The target was a heavy-metal-associated domain-containing protein from Sphingomonadaceae. Its site consisted mainly of two helices and the adjoining loops, approached by an antibody Fv.

Target sequence: MMSRSIEGSTQSEETLSTMENGMETLDANMLLFSVKGMTCGSCAAHIERAVREVPGVVDVSVDRPTNQVRIKTSSDTGQADIFVRAIALAGYVAKRVAP

Starting design: VH: QVQLVQSGAEVKKPGSSVKVSCKASGGTFRRHYIGWVRQAPGQGLEWVGSVYLSNGRPNYARKFQGRVTITADKSSNIAYMELTSLRFEDTAVYYCARIPVVPKNFKGTSPDEYEDVWGQGTTVTVSS VL: QSALTQPPSASGSPGQSVTISCTGTYNDDGYGMIISWYQQHAGKVPKLMIFEDTNRASGVPDRFSGSKSGNTASLTVSGLQAEDEADYYCSSLDLDDLRYVFGGGTKLTVL

Co-folded model of the target and the binder:
């Protein structure tokens, strides 16, 4: 029934449950940073590489027009300062935007 | 096994420039920076600046901004510190060092990445 | 920007514990600073003891420990030994501008 007859229903239930838990976890683990000095074409790549070396990073998105970096984590770490430190290792200053 | 070897001692006149080299060998540097630290005779340690070898980005201590240029050549693993408009008070031993700044548990971290390595120091003497 | 204040000297007898303080001079809460501690014996190159506030560098005995609370970092040397006699420097990396600074140093004497 679940996968054969009502795939959308069963898949939606599992998907919705996972998404609801994941969305609450992702909201707690979604971080936004303002980064100074993103003036070069390779700056985004350097920052992304540094962020991805931090354990538990699911996704990173660098928006050069706004100088913002969005980081999605898989765990309940919640510690923004590890990303500030990681971005500092690449030579950029980051500040958290909106807790 | 990681080594930092610096260029030899320099005697310079006031108003001139000095460029000190620091060749790194025998290890990984992707999660470290090369720091430049000086020590005048009988004095404490003083940061001059740093450079991250992977991307060549430097940072300078406020006191030296405008007089120092720190660079890195990734192909040869050599870092350089150039100090211009030399003064008597620039007389010091200048060290390069590989400093670990990577928190434990970063992906791919090996035990040697938590070890600092210092060059032997380069004595720069500024005299007329 | 930060300046770091250390006591100019400290002392202890073998086997005792000594704590060296390192205090920032700005009124930040300290979340934007990363603290390291260096040891320097007379005539030798410096040696990193503590990095990232509390992490011991490779080969550093566990009798050396670092801590940070607010604007003050501390290096504690327990089980004091004669070879611990040296100069000790704290250093900060200010995450707001990526600038480094050393404290003035503390001469530790083992009595």

Binder residues carry the prefix H: (heavy chain) or L: (light chain), target residues carry none, and numbering is sequential along each chain. All structures and outcomes came from comparing computed models of the complex, and none was measured.

At the start, H:Arg30 and H:Arg31 formed salt bridges with Glu53, as L:Glu52 and L:Asp53 did with Arg85. H:Tyr52, H:Arg57, H:Val101, L:Leu95 and L:Leu98 covered the largely nonpolar stretch from Val84 to Val93, while H:Phe106 lay against Val54 and Ile82.

## Variant 1: CDR-L2 and CDR-L3

The edits L:p.Asp53Ser, L:p.Asp96Ile and L:p.Leu98Tyr scored below the starting design. L:Asp53 had paired with Arg85, L:Asp96 had grazed Val93 and Lys95, and L:Leu98 had rested on Ala88, Gly91, Tyr92 and Val93. The variant could not be placed reliably, so a lost charge pair and crowding by the tyrosine ring were only possible explanations.

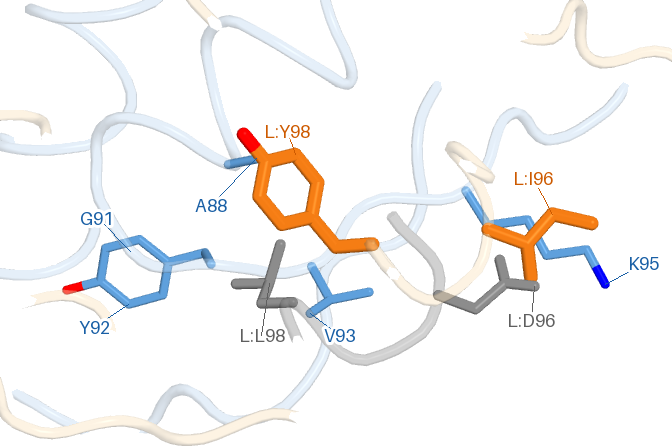
L:p.Leu98Tyr and L:p.Asp96Ile near Ala88, Tyr92, Val93 and Lys95, with old side chains gray, new ones orange and target residues blue. Here and below, any dashes link polar atoms that lie close in one sampled model; the text follows the consensus of the predictions, so the two can differ.

## Variant 2: CDR-H3 and two CDR-L3 leucines

With H:p.Asn105Ser, L:p.Leu95Ala and L:p.Leu98His, computed binding went down sharply. H:Asn105 had only brushed Pro55, whereas the leucines had covered Val84 and the patch around Tyr92. No dependable pose emerged, but a short alanine and a polar histidine would plausibly cover that surface less well.

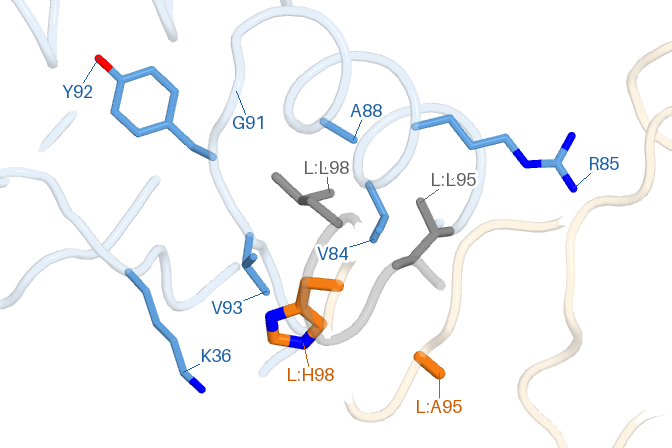
L:p.Leu98His and L:p.Leu95Ala, overlaid on the earlier pose, beside Val84, Ala88, Tyr92 and Val93.

## Variant 3: an amide and a leucine isomer

Pairing H:p.Lys107Asn with L:p.Leu95Ile left computed binding about the same. H:Asn107 gave up the lysine's faint contacts with Glu53 and Pro55, while L:Ile95 kept Val84 and added Ala88, suggesting that a similarly sized hydrophobe was tolerated. The starting design was retained.

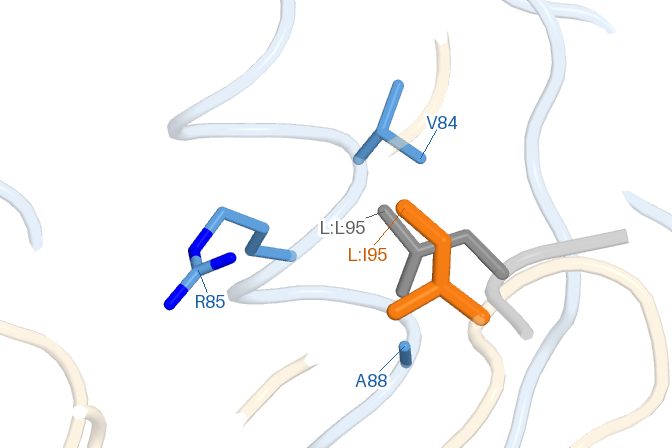
L:p.Leu95Ile beside Val84, Arg85 and Ala88.

## Variant 4: leucines in CDR-H2 and CDR-H3

The variant carrying H:p.Arg57Leu and H:p.Phe106Leu was predicted to bind better. H:Leu57 stayed against Tyr92 but lost the arginine's packing and hydrogen bond at Gly91, and position H:106 moved from Val54 and Ile82 to Glu53. H:Asn55 gained a hydrogen bond to Tyr92, while the salt bridges from H:Arg30 and L:Glu52 disappeared. Leucine may have suited the aromatic ring, but these contacts did not clearly explain the gain. Both edits were carried forward.

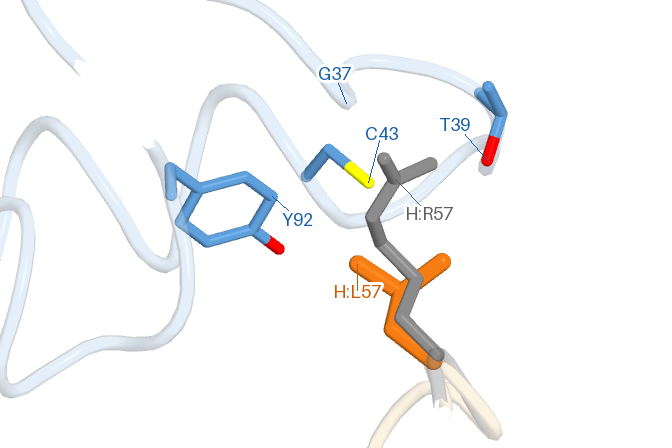
H:p.Arg57Leu near Gly37, Thr39, Cys43 and Tyr92, with the old binder overlaid on the new pose.

## Variant 5: a tyrosine and a glycine

H:p.Pro103Tyr with L:p.Leu95Gly scored far below the best design so far. H:Pro103 had made no lasting contact, and L:Leu95 had by now only skimmed Arg85, Ala88 and Val93. The new pose was too uncertain to interpret, although introducing a flexible glycine could have loosened CDR-L3.

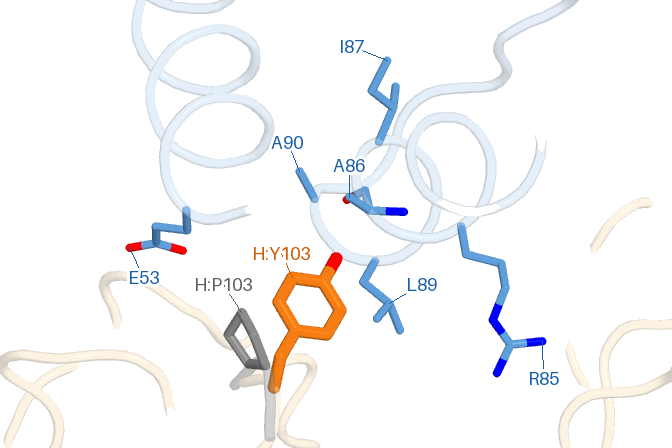
H:p.Pro103Tyr, overlaid on the earlier pose, near Glu53, Arg85, Ala86 and Leu89.

## Variant 6: smaller side chains in three loops

Together, H:p.Arg30Lys, H:p.Leu57Val and L:p.Asp53Ser were strongly disfavored by the calculation. H:Arg30 had scarcely reached Arg49, but H:Leu57 had leaned on Tyr92 and L:Asp53 had paired with Arg85. Valine's shorter reach and serine's lack of charge might both have mattered, though there was no trustworthy pose to check.

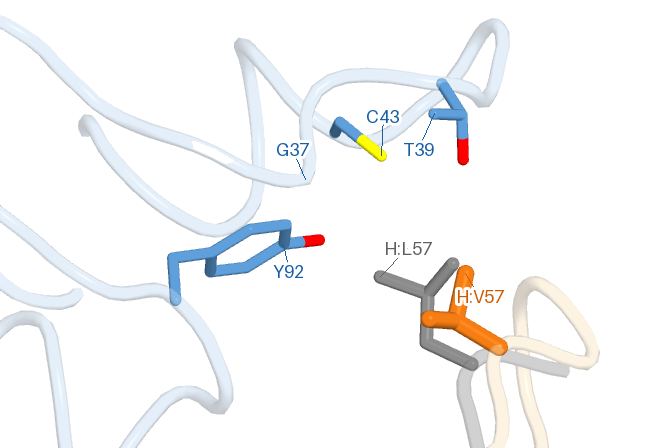
H:p.Leu57Val, overlaid on the earlier pose, near Gly37, Thr39, Cys43 and Tyr92.

## Variant 7: all three heavy-chain CDRs

After H:p.Tyr33Pro, H:p.Asn55Ser and H:p.Pro103Leu, computed binding went up. Position H:33 made no stable contact before or after, and H:Ser55 exchanged the asparagine's hydrogen bond to Tyr92 for light touches on Cys40 and His46. Unlike the proline, H:Leu103 settled against Arg85, Ala86 and Leu89.

Elsewhere, H:Arg30 and the H:Lys107 backbone engaged Glu53, H:Leu106 reached Val54, and L:Ile34 and L:Glu52 left Leu89. Nonpolar cover of the helix by H:Leu103 was a possible contributor, but was not isolated. All three edits were kept.

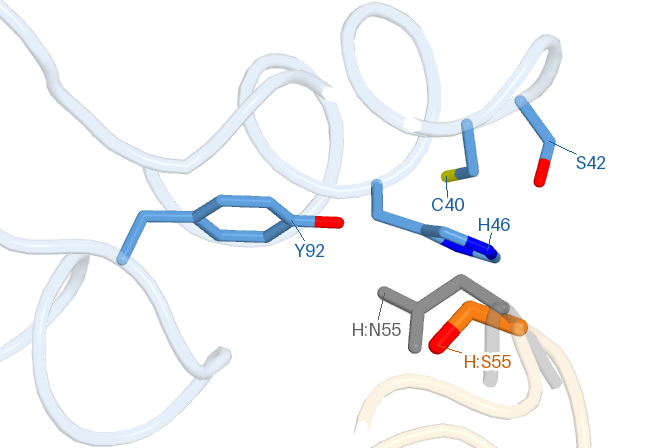
H:p.Asn55Ser among Cys40, Ser42, His46 and Tyr92.

## Variant 8: CDR-H2 and the start of CDR-H3

H:p.Tyr52Phe, H:p.Pro58Thr and H:p.Val101Leu scored about level with the best design so far and were not kept. Lacking a hydroxyl, H:Phe52 lost the hydrogen bonds to the Leu89 and Gly91 backbone but still covered Leu89 through Gly91, hinting that the ring mattered more. Position H:58 stayed out of the interface, position H:101 lost Leu89, and H:Leu57 picked up Gly91.

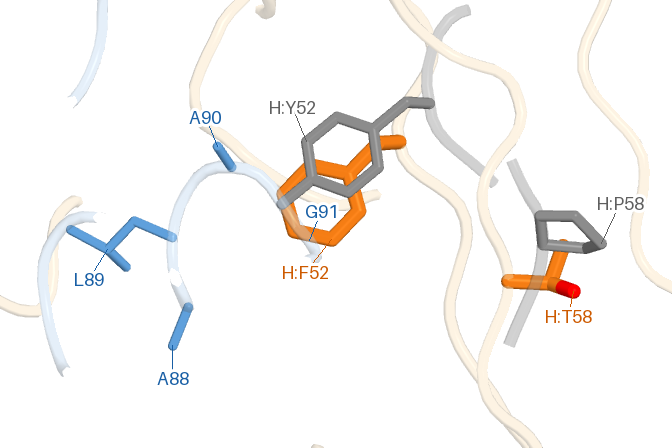
H:p.Tyr52Phe and H:p.Pro58Thr with Ala88, Leu89, Ala90 and Gly91.

## Variant 9: both CDR3 loops

The combination of H:p.Leu103Glu, H:p.Leu106Ile and L:p.Asp96Thr was computed to be highly unfavorable. H:Leu103 had covered Arg85, Ala86 and Leu89, H:Leu106 had met Val54, and L:Asp96 had been peripheral. The model found no convincing placement. Burying a carboxylate against Ala86 and Leu89 would be costly, which offered one possible reason.

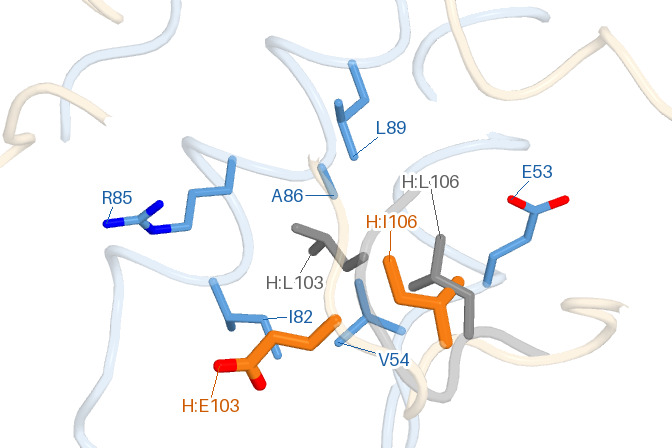
H:p.Leu106Ile and H:p.Leu103Glu near Val54, Arg85, Ala86 and Leu89.

## Variant 10: CDR-H2, CDR-H3 and CDR-L3

With H:p.Ser55Gln, H:p.Leu106Thr and L:p.Asp97Phe, the Fv was predicted to bind worse. The longer H:Gln55 reached Tyr92, H:Thr106 met Glu53 instead of Val54, and L:Phe97 lost the aspartate's slight touch on Val93. H:Arg30 also lost its salt bridge to Glu53. Reduced hydrophobic contact at position H:106 may have contributed, despite new contacts from CDR-L1.

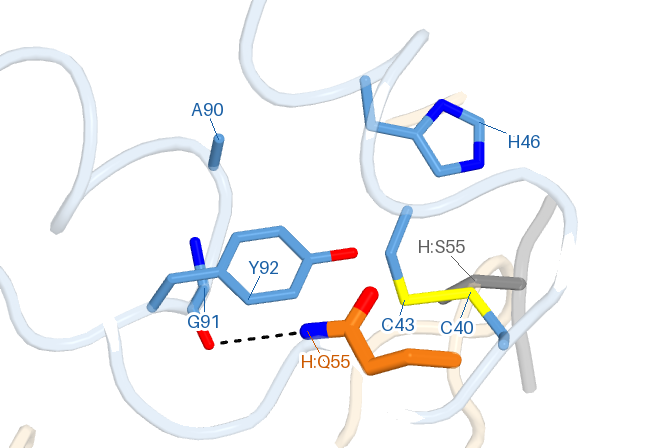
H:p.Ser55Gln near Cys40, His46, Ala90 and Tyr92.

## Variant 11: CDR-H3 and CDR-L1

H:p.Lys107Asn, L:p.Tyr31Asp and L:p.Ile34Leu scored above the best design so far. Each position shed contacts: H:Asn107 lost the packing and backbone hydrogen bond with Glu53, L:Asp31 released Val84, Lys95 and Arg96, and L:Leu34 kept only a glancing contact with Arg85.

The pose shifted, bringing H:Ser55 against His46 and Tyr92 and into a hydrogen bond with the Ala90 backbone. H:Arg30 left both Glu53 and the like-charged Arg49. The gain therefore seemed to come from how the whole Fv sat, and all three edits were carried forward.

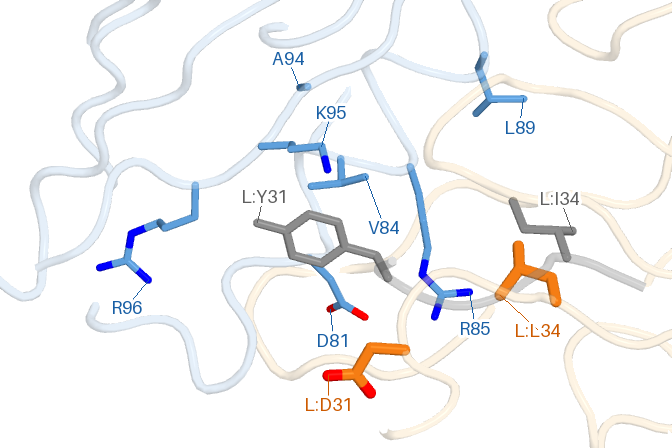
L:p.Tyr31Asp and L:p.Ile34Leu near Val84, Arg85, Lys95 and Arg96.

## Variant 12: two hydrophobes and an acid

H:p.Tyr52Phe, H:p.Val101Leu and L:p.Gly32Glu left computed binding essentially unchanged. H:Phe52 covered Ala88 through Gly91 just as the tyrosine had, and H:Leu101 kept Leu89 while adding Ala88. L:Glu32 just reached Asp81, where the glycine had made no lasting contact, and H:Pro33 met Leu89. The extra contacts brought no clear benefit, and the edits were not kept.

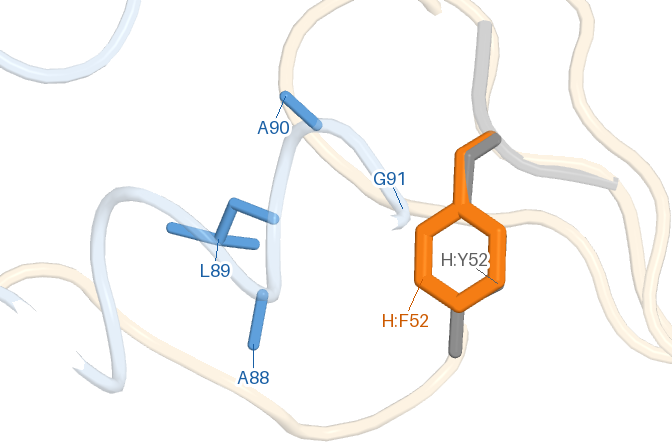
H:p.Tyr52Phe beside Ala88, Leu89, Ala90 and Gly91.

## Variant 13: three positions in CDR-H3

The set H:p.Val101Leu, H:p.Asn107Lys and H:p.Asp116Glu was disfavored by the calculation. H:Leu101 only grazed Leu89, which the valine had covered, and position H:116 remained outside the interface. The restored H:Lys107 regained its packing and backbone hydrogen bond with Glu53. H:Arg30 returned to Glu53 and the like-charged Arg49, while H:Ser55 lost His46, Ala90 and Tyr92. This looked like a reversal of the shift in variant 11.

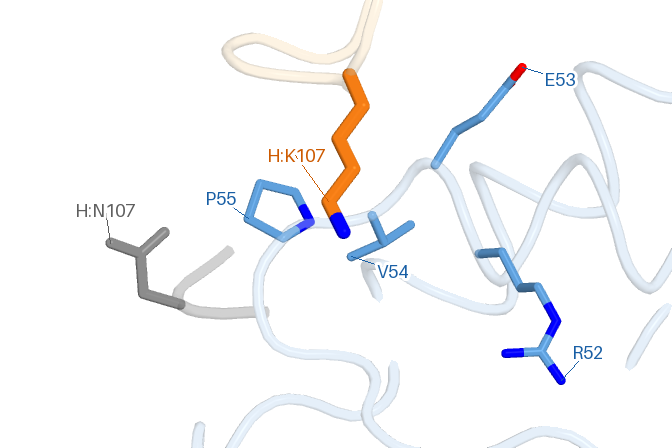
H:p.Asn107Lys near Arg52, Glu53, Val54 and Pro55, with the old binder overlaid on the new pose.

## Variant 14: two positions in CDR-H3

With only H:p.Val101Leu and H:p.Asn107Lys, computed binding again went down, so the edit at H:116 was not needed for the drop. H:Lys107, H:Arg30 and H:Ser55 made the same exchange of contacts, even though H:Leu101 stayed on Leu89. Because H:Leu101 had appeared in two neutral variants, the lysine was the likelier cause. Any such effect probably depended on the rest of the design, since variant 3 had replaced this lysine without a gain.

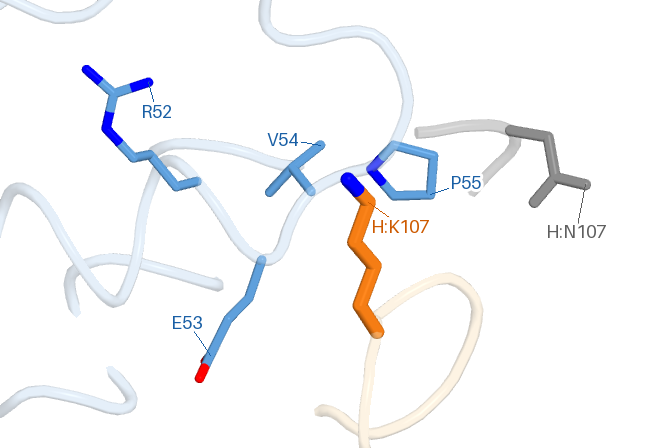
H:p.Asn107Lys beside the stretch from Arg52 to Pro55, with the old binder superimposed on the new pose.

## Variant 15: one edit in each heavy-chain CDR

Combining H:p.Arg30Ser, H:p.Tyr52Phe and H:p.Asn107Lys gave an Fv predicted to bind worse. Position H:30 had no stable contact in either form, and H:Phe52 held Ala90 and Gly91 but lost Ala88 and Leu89. Unlike the asparagine, H:Lys107 engaged Arg52, Glu53 and Pro55, while H:Leu103 lost Glu53 and Ala86. Removing H:Arg30 did not rescue a design carrying the lysine, which suggested that repulsion from Arg49 was not the whole explanation.

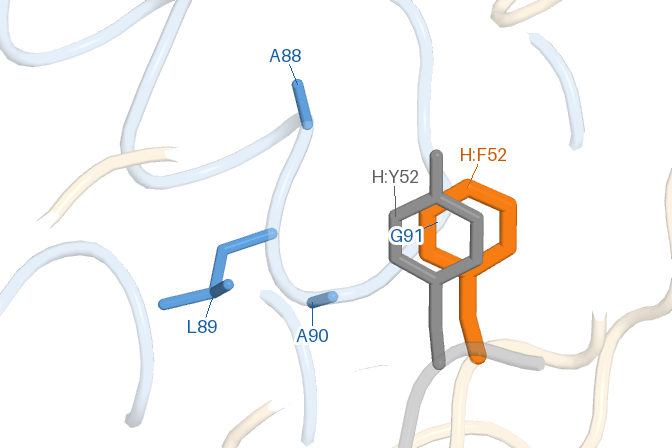
H:p.Tyr52Phe with the stretch from Ala88 to Gly91.

## Variant 16: a lysine, a methionine and a phenylalanine

H:p.Arg31Lys, H:p.Tyr52Met and H:p.Leu106Phe scored far below the best design so far. H:Lys31 preserved the salt bridge with Glu53, but H:Met52 retained only Gly91 from the tyrosine's footprint. H:Phe106 lay on Glu53, giving up the leucine's contacts with Gly56, Thr73 and Phe83 and its backbone hydrogen bond to Thr77. Losing a flat ring at H:52 and adding bulk at H:106 could each have hurt.

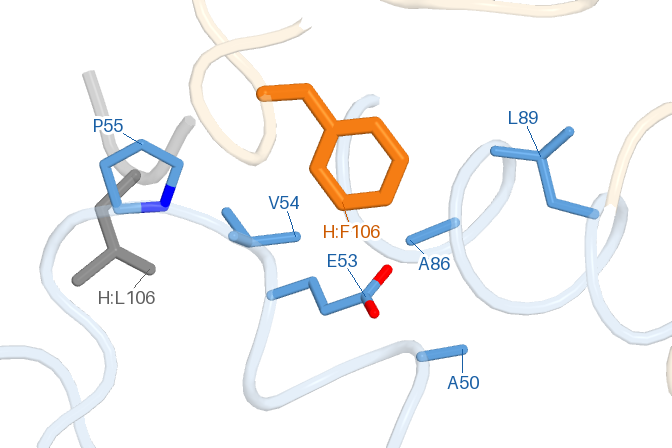
H:p.Leu106Phe near Glu53, Val54, Pro55 and Ala86, with the old binder overlaid on the new pose.

## What the predictions favored

Variant 11 was the best design overall and was predicted to bind far better than the start, with moderate confidence in its modelled interface. It carried H:p.Tyr33Pro, H:p.Asn55Ser, H:p.Arg57Leu, H:p.Pro103Leu, H:p.Phe106Leu, H:p.Lys107Asn, L:p.Tyr31Asp and L:p.Ile34Leu.

Final design: VH: QVQLVQSGAEVKKPGSSVKVSCKASGGTFRRHPIGWVRQAPGQGLEWVGSVYLSSGLPNYARKFQGRVTITADKSSNIAYMELTSLRFEDTAVYYCARIPVVLKNLNGTSPDEYEDVWGQGTTVTVSS VL: QSALTQPPSASGSPGQSVTISCTGTYNDDGDGMLISWYQQHAGKVPKLMIFEDTNRASGVPDRFSGSKSGNTASLTVSGLQAEDEADYYCSSLDLDDLRYVFGGGTKLTVL

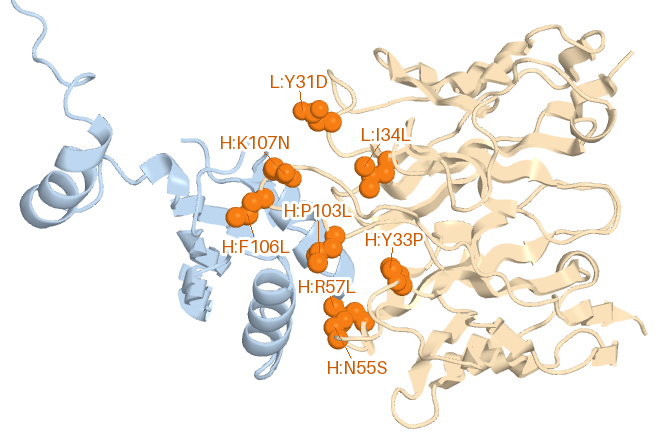
The final complex, with the target pale blue, the binder pale orange and side chains that differ from the start as orange spheres.

Every variant combined edits, so preferences at single positions remained inferences. The predictions favored nonpolar cover from Val84 to Val93: an aromatic ring at H:52 and medium-sized aliphatic side chains at H:57, H:101, H:103, L:95 and L:98. They also favored leucine at H:106 near Phe83, a small serine at H:55 beside His46 and Tyr92, and asparagine at H:107. Complementary charges flanked this surface, with a basic residue at H:31 facing Glu53 and an acidic CDR-L2 facing Arg85.

The calculation disfavored combinations that shrank L:Leu95 or H:Leu57, put a ring at L:98, placed glutamate or tyrosine at H:103, replaced H:Leu106 or removed the charge of L:Asp53. In the final background, variants restoring H:Lys107 were also disfavored, apparently because its contacts around Glu53 came at the expense of contacts elsewhere.